Interviewer: Our target is a kinase from Bacillales, possibly only one domain of it, and the binder is an 82-residue minibinder.
Target sequence: MVDQLKVNGIVYARYKTGEYIARIIELDDSQAVVEILAVVTHPTQGDLHHPHDVNVPLFHQRKALSFHEKARVRLHSCKPFDKDTIPDFKGSLKSALEKIYSKLEKSDDAWSRESIKQLRDLENDYFKKPY
Starting binder: QSRFYELMEESIYLIYDMFGEDDPEVRSFIRRFYEWALKNEAEGIRFFYYLDRLNQAQVDELKEMIQSGASVEDIYRWLKSQ

Modelled complex:
Amino acid sequence: MVDQLKVNGIVYARYKTGEYIARIIELDDSQAVVEILAVVTHPTQGDLHHPHDVNVPLFHQRKALSFHEKARVRLHSCKPFDKDTIPDFKGSLKSALEKIYSKLEKSDDAWSRESIKQLRDLENDYFKKPY
Amino acid sequence: QSRFYELMEESIYLIYDMFGEDDPEVRSFIRRFYEWALKNEAEGIRFFYYLDRLNQAQVDELKEMIQSGASVEDIYRWLKSQ
């Protein structure tokens, strides 16, 4: 438990392989409800039970949480936000995608290539304008 | 049966939310946990509940055990004793 976490406080929060900047809306002894403000790390693609394995019945595509989406997170997965400004959500999502692409491109295996394919599909969905 | 798989997935998310997914030792532990839990379903369910109640000092100790290559069984016994 981190004593400096407060309602309306801003945190870095890990959630289901992603990391976000978020505002605490509700707080209890073990958990917080947070509202997503920016993406720090895009979620990992593929089966969690078989990490880094492409030979699975379904290769899982995993979206980042959306702007202002609410999520329940564990307090041990939160840290106080320590920067002067919160990045713009859309820009942060683009930066998080660039970061995970960069990491995956360092690995030359089937899992990394399939992960990049899934992320490109997600990228099209994130930035496709509604008509 | 579906409750078991749900709690296994929740345990995996908790471990990744504690430690991040970039560490090969954490990923190796996840694979070993999955295999162990399939053979030890009651203990796998309990693993989730023990894991879910850890405080930060205990999370730090868990990280050290995973990185030192502790077996899933040894970690389960440690969790149970907390």
């Amino acid at each position: 438990m981190v004593d400096q976490l407060k309602v309306n406080g801003i945190v870095y929060a890990r959630y289901k392989t992603g990391e976000y900047i978020a505002r605490i809306i509700e707080l209890d002894d073990s958990q917080a409800v947070v509202e997503i403000l920016a993406v720090v790390t895009h979620p990992t693609q593929g089966d969690l039970h078989h990490p880094h394995d492409v030979n699975v019945p379904l290769f899982h595509q995993r979206k980042a949480l959306s702007f202002h989406e609410k999520a329940r997170v564990r307090l041990h997965s939160c840290k106080p936000f320590d920067k002067d400004t919160i990045p713009d959500f859309k820009g942060s999502l683009k930066s998080a995608l660039e970061k995970i692409y960069s990491k995956l491109e360092k690995s030359d295996d089937a899992w990394s290539r399939e992960s990049i394919k899934q992320l490109r599909d997600l990228e099209n969905d994130y930035f496709k304008k509604p008509y | 049966q579906s409750r078991f798989y749900e709690l296994m997935e929740e345990s995996i998310y908790l471990i990744y939310d504690m430690f991040g997914e970039d560490d090969p030792e954490v990923r190796s532990f996840i694979r070993r946990f999955y295999e162990w839990a399939l053979k030890n379903e009651a203990e796998g369910i309990r693993f989730f509940y023990y894991l879910d109640r850890l405080n930060q000092a205990q999370v730090d100790e868990l990280k050290e055990m995973i990185q030192s290559g502790a077996s899933v069984e040894d970690i389960y016994r440690w969790l149970k004793s907390q």
How does the starting design sit?

Designer: Mostly through helix 1. The binder's Ile12, Tyr13 and Tyr16 touch the target's Leu48, Leu14 meets Arg74, and Met18 meets His76. Asp17 contacts Arg14 and Tyr15, and its side chain hydrogen-bonds to the backbone of Lys16. Helix 2 covers the target's loop from His49 to His52, while Asp52 and Val59 reach Arg74 and His76. The structures are modelled, and every effect on binding we discuss is a computed judgement of the interface, not a laboratory result.

Interviewer: Trial 1 is E21D/R31K, in the loop after helix 1 and in helix 2. Does it weaken or strengthen the predicted association with the target?

Designer: It does neither, by prediction, so the template stays. Asp21 keeps the hydrogen bond to the target's Thr44, and Lys31 keeps the one to the backbone of Pro51. Both mutations preserve charge, which probably explains the small effect.

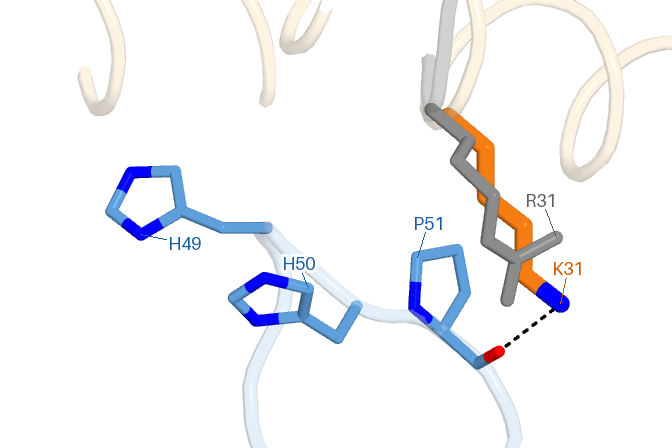
R31K beside the target's His49, His50 and Pro51, with the old side chain gray, the new one orange and the target's residues blue. Throughout, dashed lines are the polar contacts of just the one model drawn; the text goes by what most predictions agree on, which may be fewer bonds.

Interviewer: Trial 2 is R31W alone. Would that be a gain or a loss for predicted binding?

Designer: Neither one; it is modelled as about equal, and the template stands. Arg31 gives up its hydrogen bond to Pro51's backbone, and Trp31 rests against the target's His50 instead. One contact seems to make up for the other.

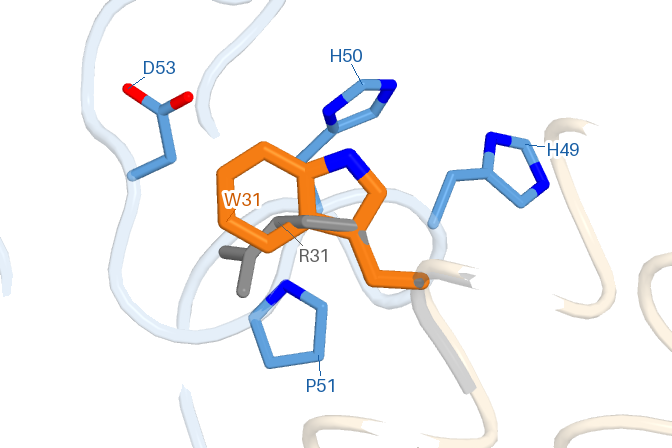
R31W near the target's His49, His50, Pro51 and Asp53.

Interviewer: Trial 3 is I12V/R27E/Q56A, spread over helices 1, 2 and 4. Is this variant predicted to be worse at binding than the template?

Designer: No, they're computed to be comparable, and nothing is carried forward. Val12 still covers the target's Leu48 and His49, and Glu27 still hydrogen-bonds to His52. Gln56 has only a marginal contact with His76, so Ala56 gives up little. Elsewhere, Glu21 loses Thr44.

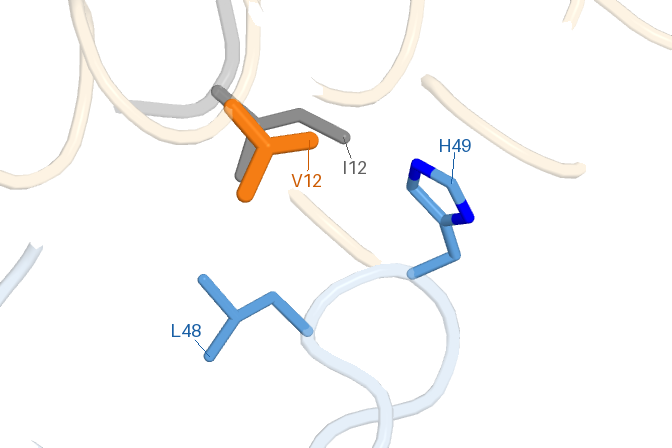
I12V against the target's Leu48 and His49.

Interviewer: Trial 4 is Y13L/D17M/R27W, two mutations in helix 1 and one in helix 2. Is predicted binding better, or not?

Designer: Not better; it is expected to be unchanged, so the template stays. Leu13 still touches the target's Lys16 and Leu48. Met17 loses the side-chain hydrogen bond to Lys16's backbone, but its own backbone keeps Ser77. Trp27 covers Pro51 and His52, and Tyr5 gains contact with His49. Those gains may offset the loss at 17, though the trial can't separate them.

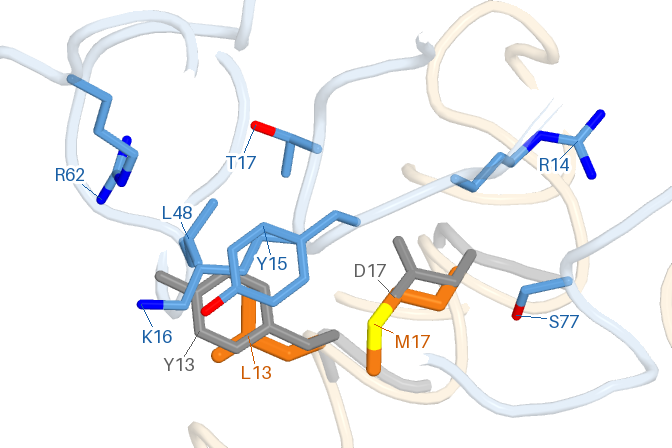
Y13L and D17M among the target's Arg14, Tyr15, Lys16, Thr17, Leu48, Arg62 and Ser77.

Interviewer: Trial 5 is E21M/D22E, neighbors in the loop after helix 1. Does it leave the binder binding better or worse than the template, as predicted?

Designer: Better, by prediction, and both mutations enter the template. Met21 trades the hydrogen bond to Thr44 for contact with Thr17 and Thr44, while Glu22 keeps the salt bridge to the target's Lys103. Glu10 also gains a salt bridge to Lys16, and Tyr13 a hydrogen bond to Arg62. Methionine's greasy side chain may suit the threonine methyls, but the pair was changed together.

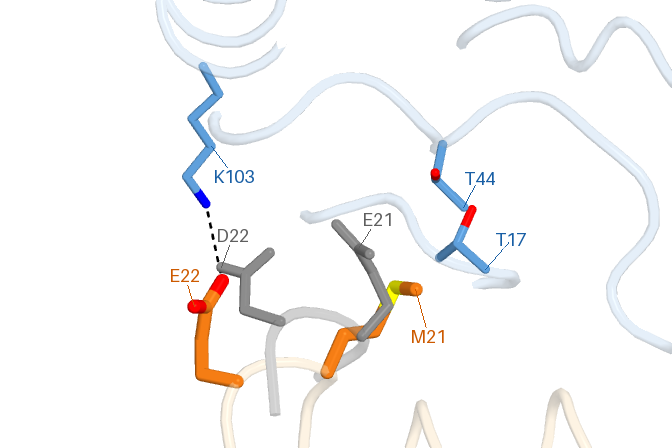
E21M and D22E with the target's Thr17, Thr44 and Lys103.

Interviewer: Trial 6 is D17E/M18L/F19Q, three in a row at the end of helix 1. Does it weaken or strengthen the predicted association?

Designer: It weakens it, and by a wide margin in the prediction; the template is kept. The model no longer settles on a reliable placement for this binder, so there are no new contacts to read. Before the change, Asp17 holds Arg14, Tyr15, Lys16 and Ser77, and Met18 covers His76. Which of the three mutations does the damage is unclear.

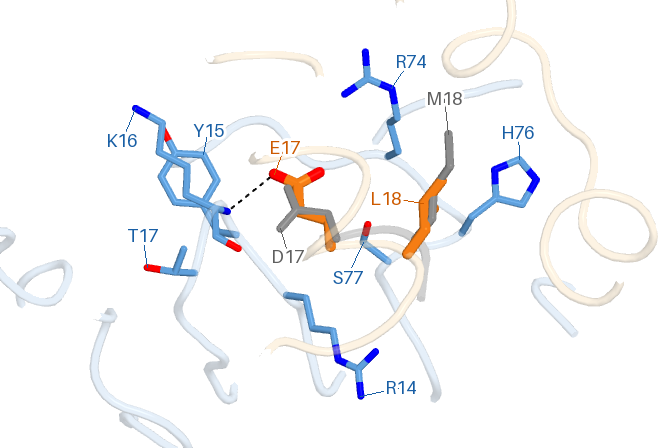
D17E and M18L near the target's Arg14, Tyr15, Lys16, Thr17, Arg74, His76 and Ser77.

Interviewer: Trial 7 is Y16F/M21E/E22G, in helix 1 and the loop after it. A gain or a loss for predicted binding?

Designer: A loss, plainly, in the prediction, so the template keeps Tyr16, Met21 and Glu22. Phe16 sits against the target's Leu48, but Glu21 returns to a lone hydrogen bond with Thr44, and Gly22 has no side chain to reach Lys103. Losing that charge pair is a plausible contributor, though not an isolated one.

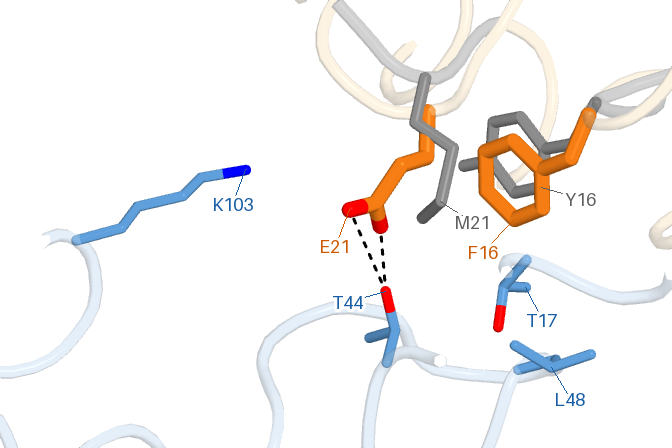
Y16F and M21E with the target's Thr17, Thr44, Leu48 and Lys103.

Interviewer: Trial 8 is Q56E alone, in helix 4. Is the variant predicted to be worse than the template?

Designer: No, it's better, and by a large step in the prediction; Glu56 joins the template. Gln56 only grazes His76, whereas Glu56 lies against both Leu75 and His76. Met18 and Leu54 also gain backbone hydrogen bonds, to Arg14 and Arg74, while Asp52 loses its salt bridge to Arg74. The added contact at 56 probably helps, but a change this large isn't fully explained by it.

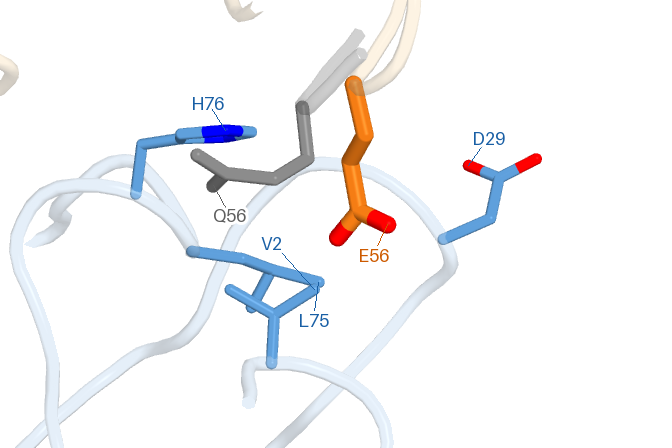
Q56E near the target's Val2, Asp29, Leu75 and His76.

Interviewer: Trial 9 is D17K/E22Q. Is predicted binding better after it, or not?

Designer: Not better; it's far worse by prediction, and the template stays. Again the model finds no dependable placement. Asp17 sits beside the target's Arg14, so a lysine there probably meets like charge. Glu22 has no steady contact in this template, but the two mutations aren't separated.

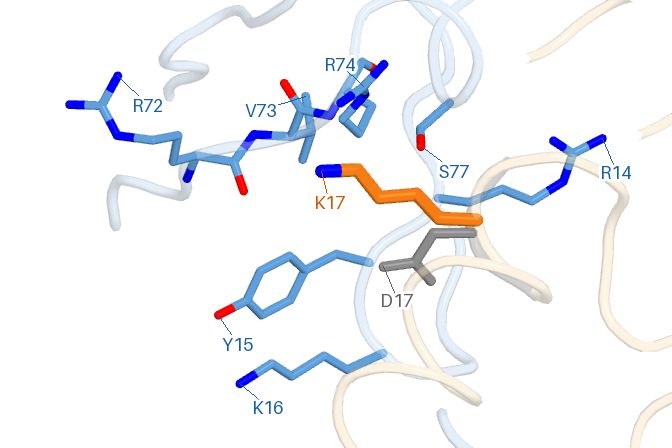
D17K, laid onto the earlier design's pose, near the target's Arg14, Tyr15, Lys16, Arg72, Val73, Arg74 and Ser77.

Interviewer: Trial 10 is D17A by itself. Does it leave predicted binding better or worse than the template?

Designer: Worse, and by a lot in the prediction, so Asp17 stays. The complex has no trustworthy modelled placement here either. Alanine cannot make the side-chain hydrogen bond to Lys16's backbone or offer a charge to Arg14, which is the likely reason. This mutation stands alone, so the predicted loss belongs to position 17.

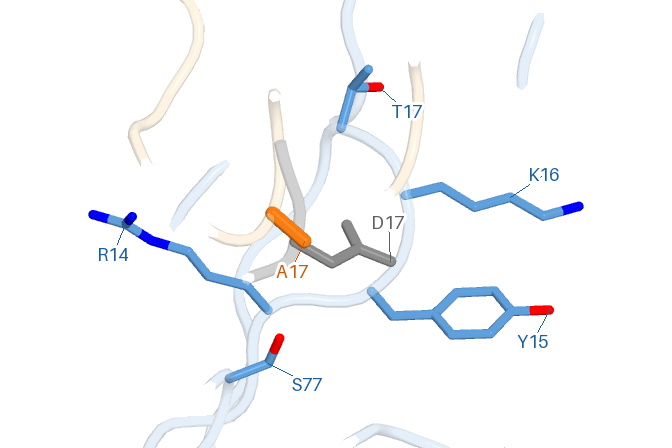
D17A with the target's Arg14, Tyr15, Lys16, Thr17 and Ser77.

Interviewer: Trial 11 is F4L/E6R/Y13F, all in helix 1. Does it weaken or strengthen the predicted association?

Designer: It strengthens it, by prediction, and all three mutations are carried forward. Positions 4 and 6 touch no target residue before or after. Phe13 loses the hydrogen bond to the target's Arg62 but still covers Lys16, Thr17, Leu48 and Arg62. Asp17 and Glu56 each gain a hydrogen bond to target backbone, at Thr17 and His76. The contacts don't show which mutation matters.

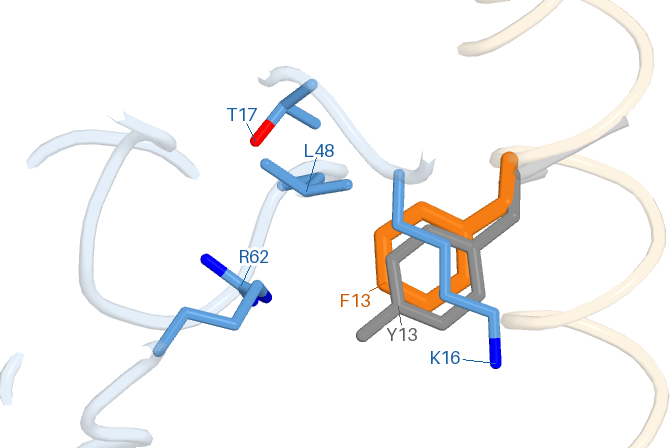
Y13F among the target's Lys16, Thr17, Leu48 and Arg62.

Interviewer: Trial 12 is A42D/A70K, in helix 3 and a loop. A gain or a loss for predicted binding?

Designer: Neither one; the prediction is level, and the template is unchanged. Neither position touches the target with the old residue or the new, which fits the flat result.

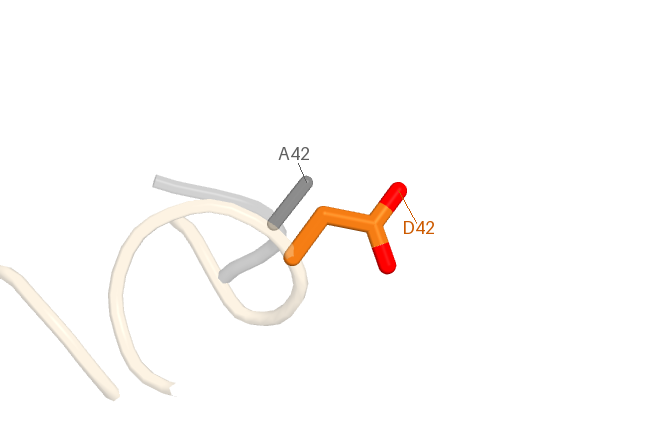
A42D, with no target residue close enough to be drawn.

Interviewer: Trial 13 is F13L alone. Is this variant predicted to be worse at binding than the template?

Designer: Yes, worse, so Phe13 stays. Leu13 still touches the target's Lys16 and Leu48 but drops Thr17 and Arg62, even as Leu14 gains Arg74. Leucine lacks the broad aromatic ring, which probably accounts for the lost reach. Y13L looked neutral in trial 4, but that was in another template with other mutations.

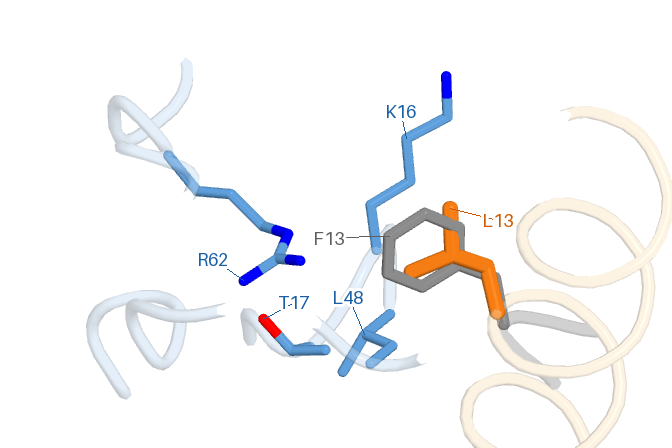
F13L with the target's Lys16, Thr17, Leu48 and Arg62.

Interviewer: Trial 14 is Y34L/E56V, in helices 2 and 4. Is predicted binding better, or not?

Designer: Better, yes, by prediction, and both mutations enter the template. Leu34 keeps the target's His49 and swaps His50 for Pro51. Val56 gives up Glu56's salt bridge to Arg74 and its hydrogen bonds to His76, but touches Val2 and His76. Greasy contact may make up for the lost polar ones, though the two mutations came together.

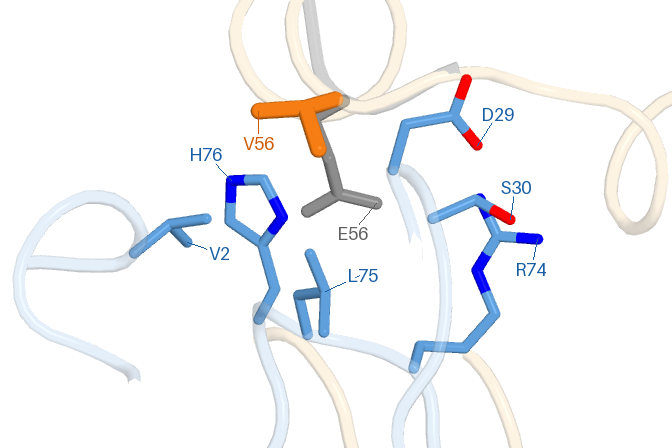
E56V near the target's Val2, Asp29, Ser30, Arg74, Leu75 and His76.

Interviewer: Trial 15 is F13Y/M18Q/D52W, in helices 1 and 3. Does it leave predicted binding better or worse than the template?

Designer: Worse, in the prediction, so the template stands. That is despite added contacts: Tyr13 regains the hydrogen bond to the target's Arg62, Gln18 bonds to Arg74, and Trp52 spreads over Gln31, Arg72 and Arg74. Glu9 loses Leu48, and Val56 loses His76. The contacts don't settle the cause.

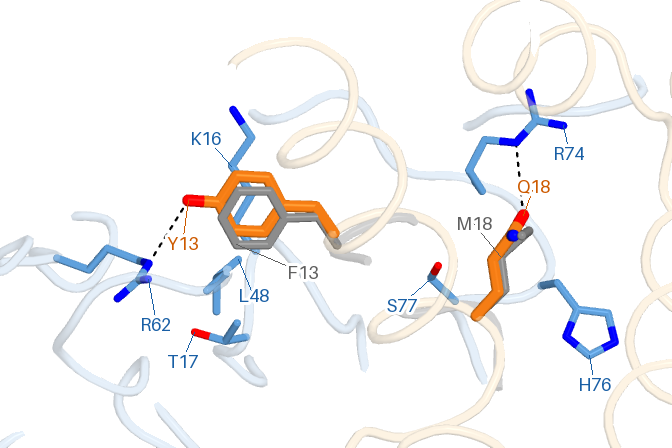
F13Y and M18Q among the target's Lys16, Thr17, Leu48, Arg62, Arg74, His76 and Ser77.

Interviewer: Trial 16 is Y5H/F19I/G20P, in helix 1 and the loop that follows. Does it weaken or strengthen the predicted association?

Designer: It weakens it, strongly, by prediction, and none of it is kept. His5 has only a marginal hold on the target's His49, and Met18 loses both Arg74 and His76. Pro20 does gain Arg14. Proline is rigid, so it may disturb the turn after helix 1, but the trial doesn't isolate it.

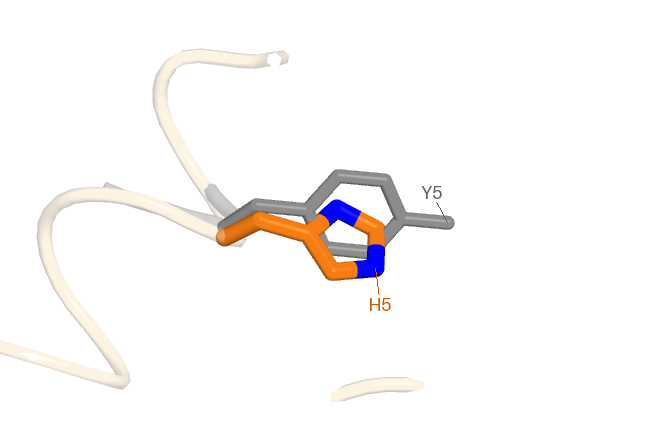
Y5H, with the old binder laid onto the new pose and no target residue close enough to be drawn.

Interviewer: Trial 17 is M8Y/F13W/L34Y, in helices 1 and 2. A gain or a loss for predicted binding?

Designer: A loss, and a large one in the prediction, so the template keeps Met8, Phe13 and Leu34. Trp13 holds the target's Lys16 and Leu48 but loses Thr17 and Arg62. Tyr34 gives up Pro51 for His50, and Tyr5 and Glu9 lose their contacts. Tryptophan may simply be too bulky at 13, though three mutations changed at once.

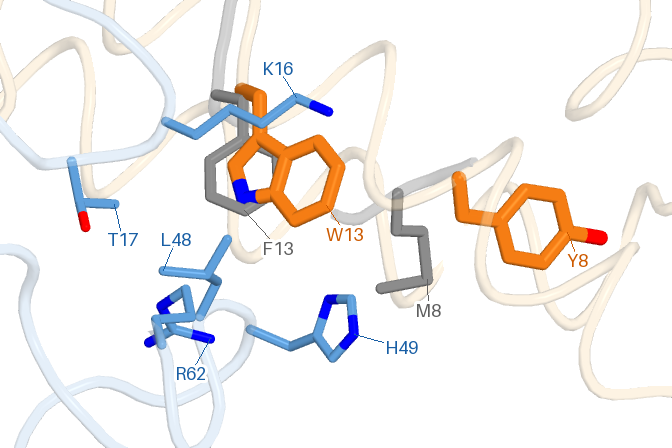
F13W and M8Y near the target's Lys16, Thr17, Leu48, His49 and Arg62.

Interviewer: So which design ends up best?

Designer: The template from trial 14, predicted to be far better than the start. It carries F4L, E6R, Y13F, E21M, D22E, Y34L and Q56V.
Final binder: QSRLYRLMEESIFLIYDMFGMEDPEVRSFIRRFLEWALKNEAEGIRFFYYLDRLNVAQVDELKEMIQSGASVEDIYRWLKSQ

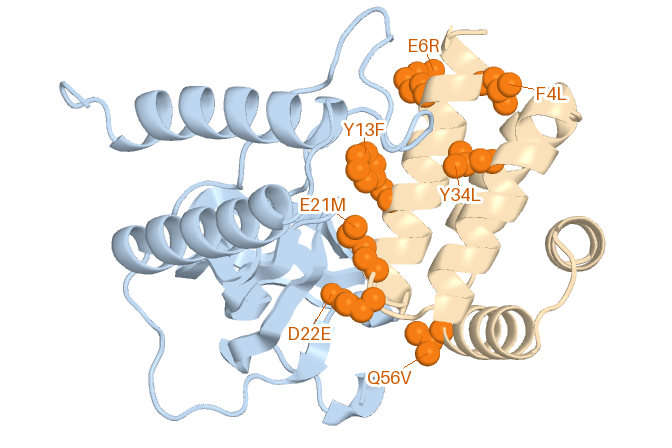
The whole final complex, with the target pale blue, the binder pale orange and the side chains that differ from the start as orange spheres.

Interviewer: What does this target want from a binder?

Designer: The predictions favor an acid at binder position 17, facing the target's Arg14 and Lys16. Alanine alone is costly there, and glutamate and lysine fail in combinations; only methionine, in the starting template, passes as neutral. Position 13 favors phenylalanine over leucine, and tyrosine and tryptophan do no better in mixed trials. Position 21 seems to prefer methionine to an acid beside Thr17 and Thr44.

At 56, the side chain should reach His76: glutamate does so with a large predicted gain, and valine also works alongside Leu34. That leucine suits His49 and Pro51, though it is never tested alone. Met18 and Tyr5 are best left in place, since the mixed trials that change them all lose. Position 31 is forgiving. What to avoid is a positive charge at 17 and, more tentatively, proline at 20. One loose end is Glu9, which sits close to the target's Asp47, a like charge that a future design could try to relieve.